Biochemist: The target is an ADF-H domain-containing protein from Chara braunii: MAMLASAYTVEKECKLRFLELQRHKEYPYITYKIDRRAKTVIVDKCGRLGEGYDDLIAALPENEPRYAVFDYDYTTPDNCEKSKIIFIFWSPDKTGVRTKMVYALSRNQVREELDGVQIELQATEVSELDLEIIKAKAR

The starting binder is a nanobody, numbered sequentially along its chain: DVQLVESGGGVVQPGGSLRLSCVASGYISSFPYMGWYRQAPGKEREKVAHIYKNGNTRYADSAKGRFTISRDESKNTVYLQMNSLRPEDTAAYYCRALEFGSSGSYWGQGTLVTVSS

The two are predicted to dock like this:
């Protein structure tokens, strides 16, 4: 069977909220989900100032994928403050195959809308999102 | 509601050992993440170690080589075996658990560890 596979459209709010995170640090993270009925990628949650990486992890559902961006702030060994934007594709094992496929097919379209992502992670379970993995990739 | 109850704290001499336990009530099966934190008098709370449901562990530099975190999935319990204890390990030790889809994490009330001669 040939499936007509195409990426879902990305709702304009997704890029708007990303720019607010990227340019103004309005949110520490944003999660995105697919609206299967509308066949679009939409904003799921914008984190509040004061929330951190553990709050992003807590916001992920156990049985449904998400895309996410995280504004990772860190200090280098020579005391320079830096940040990097991390893109996360959360695709948990408890997700049905069709749902995983829809998210996988739309991943590149979402990433192209979120210009300025510097590090990308994919995870099927929470230990693959450990902050030490991010630290290692950020150097 | 989930409640975390720590036990196993006490007074021990330098070089001694203690084993902390944390039992999660209200959920039998799992948290994807459980960990131990500590807060010494006048200091900020700091992570000591954490363990994922799949058994993967991480340790703070101050704990590496001396402390071992483990969990018993059947009892919803996490342990911290503390060896070669030093006076700077004196602190209140807190258990933490993370639950999917929540707006936060759960914390225990703490158990006091005092290392002194």
């Amino acid at each position: 069977m040939a499936m007509l596979a195409s990426a879902y459209t990305v709702e304009k709010e997704c890029k708007l909220r990303f720019l607010e995170l990227q340019r103004h640090k309005e949110y520490p993270y944003i999660t995105y989900k697919i609206d299967r009925r509308a066949k679009t990628v939409i904003v799921d949650k914008c984190g509040r100032l004061g929330e951190g990486y553990d709050d992003l992890i807590a916001a992920l559902p156990e049985n449904e994928p998400r895309y996410a961006v995280f504004d990772y702030d860190y200090t280098t060994p020579d005391n320079c403050e830096k940040s990097k934007i991390i893109f996360i594709f959360w695709s948990p094992d408890k997700t049905g195959v069709r749902t995983k496929m829809v998210y996988a097919l739309s991943r590149n379209q979402v990433r192209e809308e979120l210009d300025g992502v510097q590090i990308e992670l994919q995870a099927t379970e929470v230990s693959e999102l450990d902050l030490e993995i991010i630290k290692a990739k950020a150097r | 509601d989930v409640q975390l109850v720590e036990s196993g704290g006490g007074v021990v001499q330098p070089g001694g050992s203690l084993r902390l336990s944390c039992v999660a009530s209200g959920y039998i099966s799992s948290f994807p993440y459980m960990g131990w934190y500590r807060q010494a008098p006048g200091k900020e709370r700091e992570k000591v170690a954490h363990i994922y449901k799949n058994g993967n562990t991480r340790y703070a530099d101050s704990a590496k080589g001396r402390f071992t975190i483990s969990r018993d999935e059947s009892k919803n319990t996490v342990y911290l075996q503390m060896n070669s204890l030093r006076p700077e390990d004196t602190a209140a030790y807190y258990c933490r658990a993370l639950e999917f889809g929540s707006s936060g994490s759960y914390w225990g009330q703490g158990t006091l560890v005092t290392v002194s001669s």

All structures and binding outcomes here are computed predictions, not measurements.

Is this binder improved by Y52F with E99R? Its Y52, in CDR2, packs against target V126, S127 and D130 and hydrogen-bonds to D130; its E99, in CDR3, grazes target A58.

Structural biologist: It appears not; predicted binding worsens, and no reliable pose emerges. Phenylalanine lacks the hydroxyl that can bond to D130, a possible cause. The starting design remains our reference, the best so far.

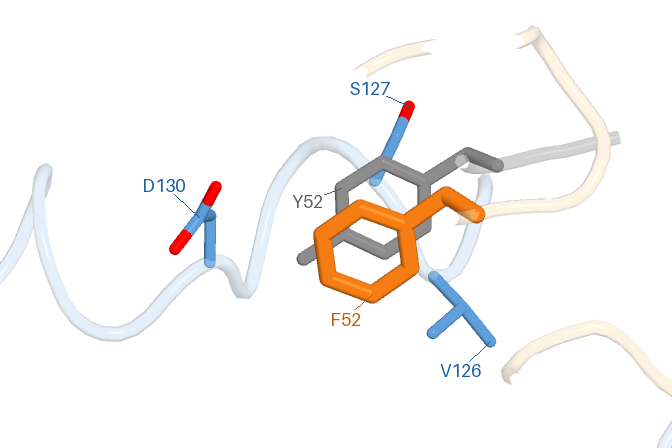
Y52F beside target V126, S127 and D130, with the old side chain gray, the new orange and target residues blue. Throughout, dashed lines are the polar contacts of just the one model drawn; the text goes by what most predictions agree on, which may be fewer bonds.

Biochemist: What is your estimate for Y52G, N56R and S102G? Besides Y52's contacts, binder N56 hydrogen-bonds to target S127, and binder S102 makes a backbone hydrogen bond with target A58.

Structural biologist: Binding weakens greatly, by this estimate, and the placement is uncertain. Removing the whole tyrosine side chain could be responsible, though the mutations aren't separated.

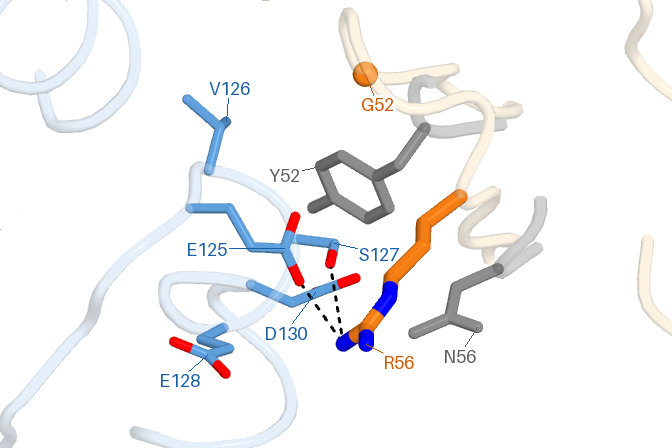
Y52G and N56R near target E125, V126, S127 and D130.

Biochemist: Is L98A with F100W an upgrade? In CDR3, L98 rests on target I57, and F100 on target E62, W90 and V126.

Structural biologist: No, a large predicted downgrade, without a trustworthy pose. Alanine may lose hydrophobic contact, while tryptophan may be too bulky.

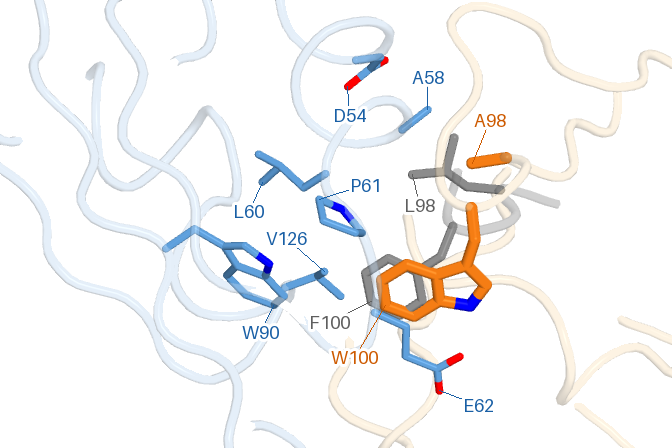
F100W and L98A near target D54, A58, E62, W90 and V126.

Biochemist: How would binding shift with N56K and F100L, replacing the asparagine bonded to target S127 and the ring against target W90?

Structural biologist: It is predicted to strengthen, so this candidate becomes the reference. K56 only brushes S127, but L100 keeps the ring's partners and adds target I57. A flexible, branched side chain may fit this largely hydrophobic patch better, although either mutation could supply the gain.

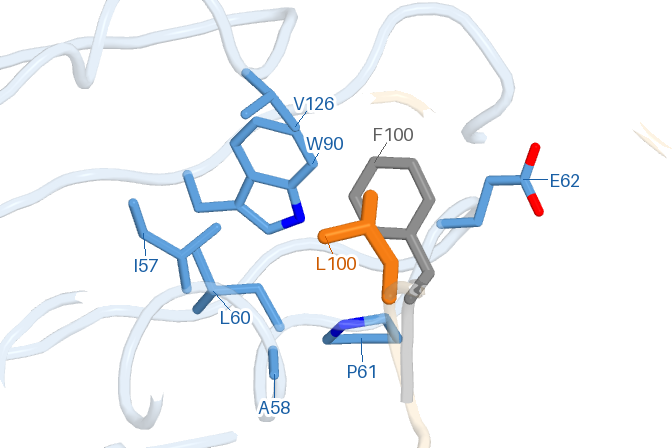
F100L among target I57, E62, W90 and V126.

Biochemist: Would N54R, R96K and G101M leave it binding any differently? Binder N54 hydrogen-bonds to target S127, R96 forms a salt bridge with target D54, and G101 bonds backbone to backbone with target A58 and L60.

Structural biologist: Yes, far more weakly in the prediction, with no dependable pose. Methionine may crowd the close backbone pairing, and lysine keeps the charge but perhaps not arginine's reach.

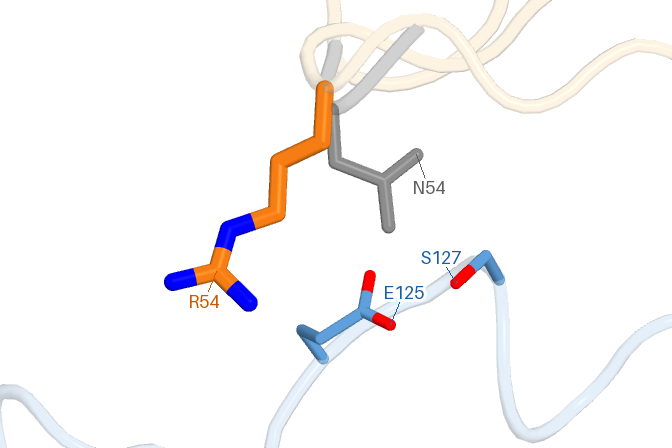
N54R near target E125 and S127, with the candidate overlaid on the reference pose.

Biochemist: Is the P32V, L100A candidate worse than the reference? P32, in CDR1, touches target V126, and L100 covers the patch around target W90.

Structural biologist: Yes, it is predicted to be much worse, and its position is unresolved. Alanine probably leaves that patch underfilled; valine's share is unknown.

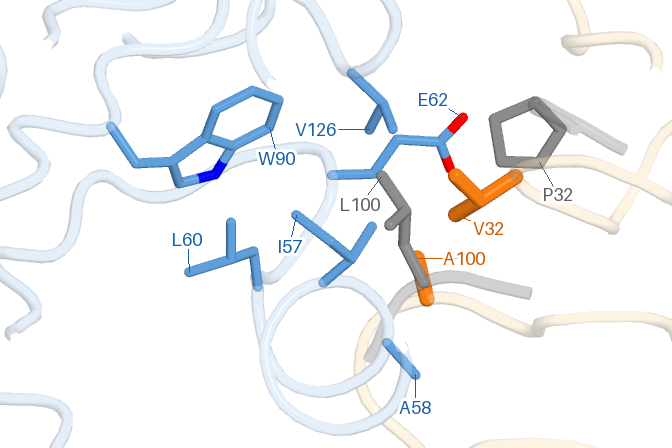
L100A and P32V near target I57, W90 and V126.

Biochemist: Is the binder improved by R58K, L100I and G104F? Its R58 pairs with target D130 and touches E132, L100 sits on the same patch, and G104 skims target A58.

Structural biologist: It appears not; predicted binding falls sharply, with no convincing pose. Isoleucine branches nearer the backbone than leucine and may fit differently, but the shorter lysine or added ring could equally be responsible.

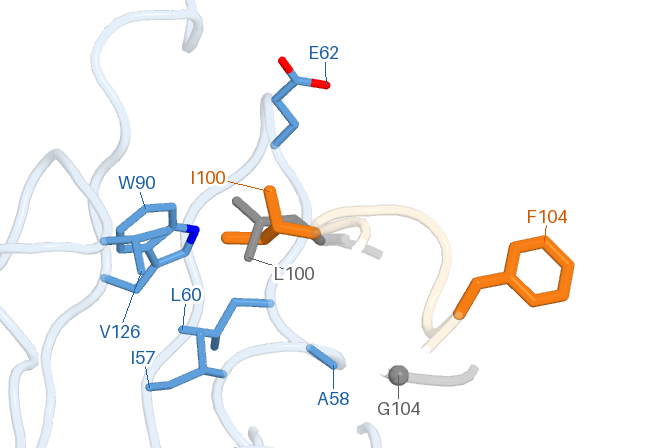
L100I and G104F near target I57, A58, W90 and V126.

Biochemist: Would you estimate that N54D with L98D strengthens, weakens or preserves binding? Binder N54 bonds to target S127, and L98 lies against target I57.

Structural biologist: Weakens it greatly, by this estimate, leaving the pose in doubt. Both add negative charge facing an acidic surface, so repulsion is plausible, as is lost hydrophobic packing.

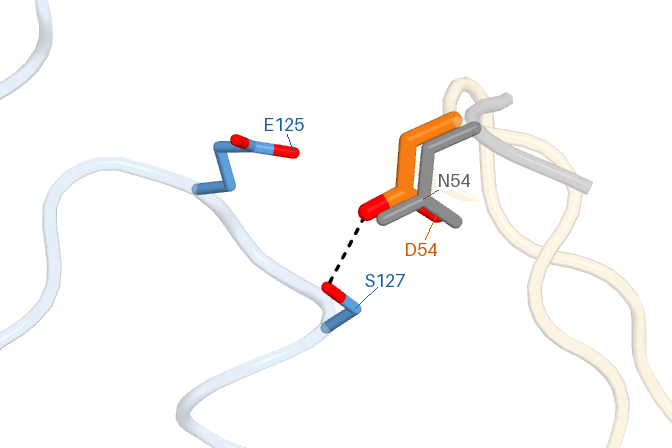
N54D beside target E125 and S127.

Biochemist: Are Y52S, L100N and G104N an upgrade? Binder Y52 and L100 both contact target V126, among others, while G104 hardly reaches target A58.

Structural biologist: No, a steep predicted downgrade, with no settled placement. Two substantial packing side chains become smaller and polar, probably leaving the hydrophobic surface poorly covered.

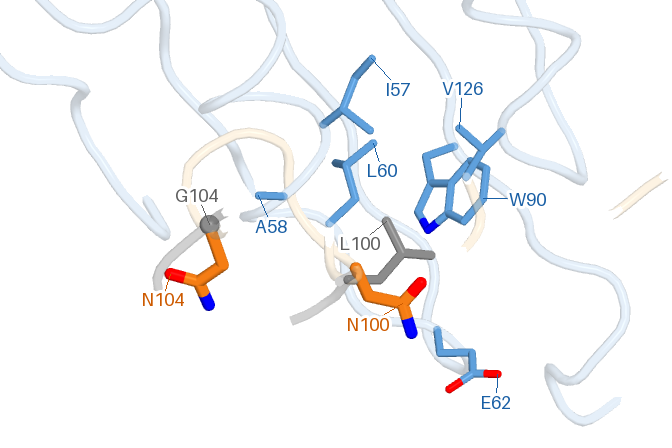
L100N and G104N near target I57, A58, W90 and V126, overlaid on the reference pose.

Biochemist: How would binding shift with R58M and G101N? Binder R58 has the salt bridge to target D130, and G101 the backbone bonds to target A58 and L60.

Structural biologist: It would likely weaken a great deal, and the model cannot place the binder reliably. Methionine cannot form a salt bridge, and position 101 may have no room for a side chain.

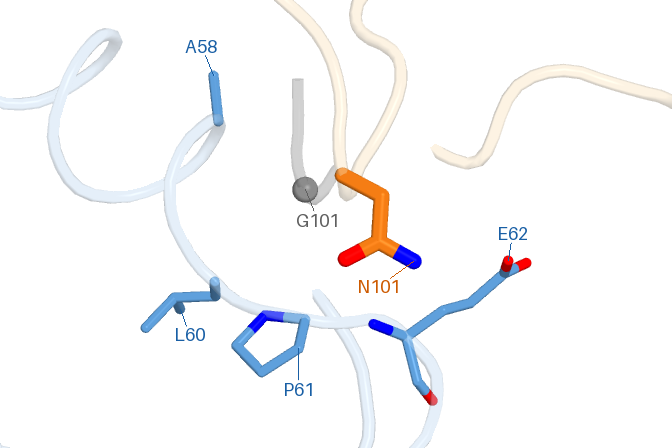
G101N beside target A58, L60, P61 and E62.

Biochemist: Would Y52F, R96Y and G101Y change binding? The original residues bond to target D130, D54, and the A58 and L60 backbone, respectively.

Structural biologist: Yes, it is predicted to be far weaker, again without a credible pose. Losing a hydroxyl, losing a charge and crowding the loop could each contribute.

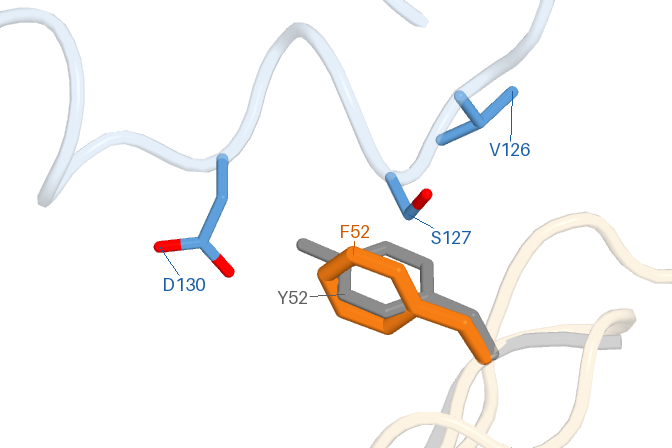
Y52F near target V126, S127 and D130, overlaid on the reference pose.

Biochemist: Is the Y59F, E99R, S105T candidate worse? Binder Y59 in CDR2 and S105 in CDR3 have no steady target contact, and E99 just grazes target A58.

Structural biologist: No, it is predicted to be better, and becomes the reference. T105 now packs against target D54, while F59 stays out of contact and R99 remains marginal. Threonine's extra methyl may help, as may positive charge near an acidic target. E99R also appeared in the first candidate, which casts more suspicion on Y52F there.

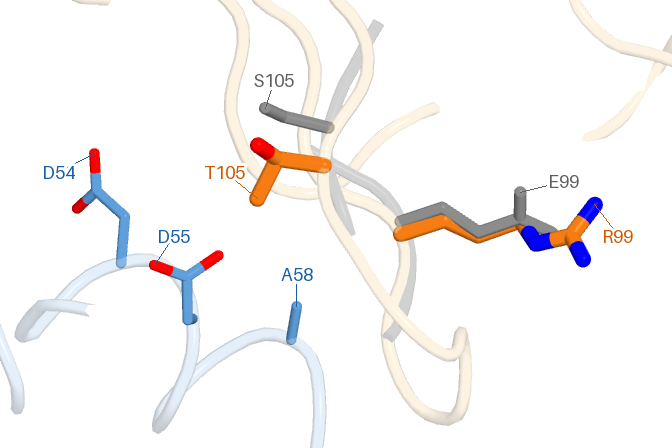
S105T and E99R near target D54, D55 and A58.

Biochemist: Is the binder improved by L98V with T105N? Its L98 now contacts target D54, I57 and A58, and T105 touches target D54.

Structural biologist: It appears not; predicted binding worsens. V98 retains only A58, and N105 hydrogen-bonds to target D55 instead. That bond may not make up for the packing lost across the pair.

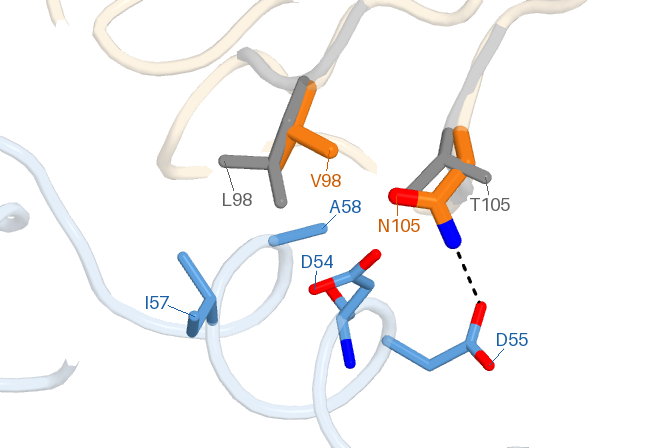
L98V and T105N near target D54, D55, I57 and A58.

Biochemist: What is your estimate for P32A with L98V? Binder P32 rests on target V126, and L98 has those same three partners.

Structural biologist: Binding strengthens greatly, by this estimate, giving a new reference. A32 still touches V126, and V98 packs against target D54 and A58. Binder Y33 gains a hydrogen bond to target D54 and packs against it and I57. Meanwhile, binder N54 loses its bond to target S127, and binder R58 loses its salt bridge to target D130 and contact with E132. The smaller side chains may let Y33 settle closer. L98V appears in both this candidate and the last, so its value may depend on the accompanying mutation.

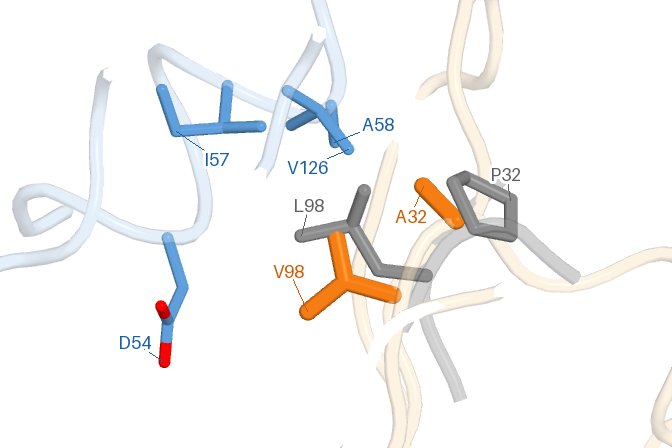
L98V and P32A near target D54, I57, A58 and V126.

Biochemist: Is Y52L with T105P an upgrade? Binder Y52 still contacts target V126, S127 and D130, and T105 now leans on target D55.

Structural biologist: No, a large predicted downgrade. L52 keeps only S127, while P105 touches target D54 and D55. Binder R58 regains its salt bridge and V98 reaches target I57, but Y33 loses I57, and framework K47 loses salt bridges to target D130 and E132. Losing tyrosine's ring and hydroxyl is a likely cause, though proline may also distort CDR3.

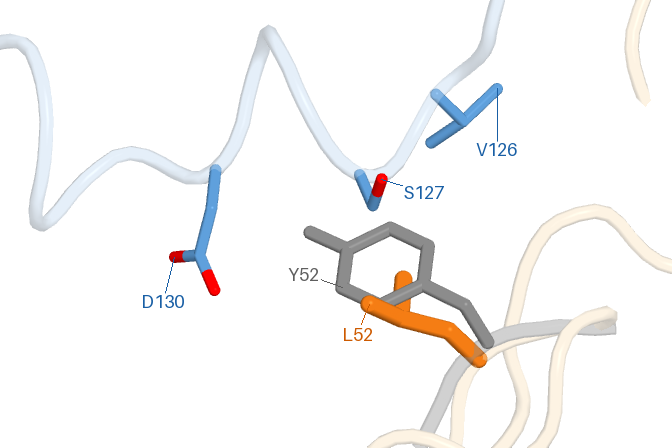
Y52L beside target V126, S127 and D130.

Biochemist: Which design is best overall?

Structural biologist: The one carrying P32A, N56K, Y59F, L98V, E99R, F100L and S105T, with a confidently modelled interface and far better predicted binding than the start: DVQLVESGGGVVQPGGSLRLSCVASGYISSFAYMGWYRQAPGKEREKVAHIYKNGKTRFADSAKGRFTISRDESKNTVYLQMNSLRPEDTAAYYCRAVRLGSSGTYWGQGTLVTVSS

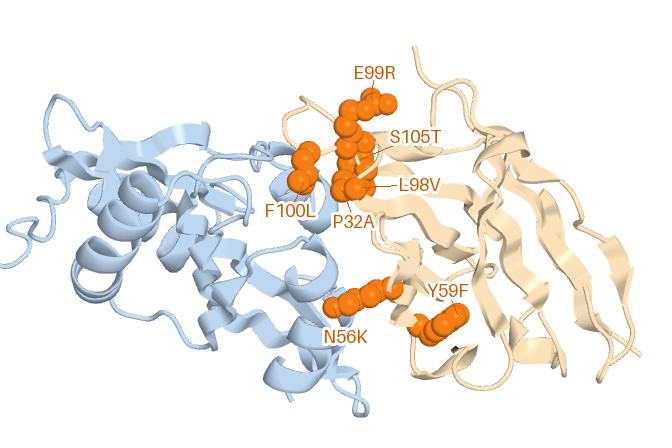
The final complex, with the target pale blue, the binder pale orange and side chains that differ from the start as orange spheres.

Biochemist: What does this target want from a binder?

Structural biologist: The predictions favor hydrophobic packing bordered by partners for acidic residues. Binder L100 covers target I57, W90 and V126, while the compact A32 and V98 accompany close packing by Y33. Binder G101 and S102 pair with the target backbone at A58, with G101 also reaching L60.

Positive charges and hydrogen-bond donors meet the acids: binder R96, Y33 and Y37 at target D54; H50 and Y52 at D130; K47 at D130 and E132; and N54 and K56 at E125.

The predictions argue against replacing binder Y52, adding a side chain at 101, making 100 tiny, polar or very bulky, or introducing acidic residues at 54 and 98. Because every candidate combines mutations, these preferences remain inferences.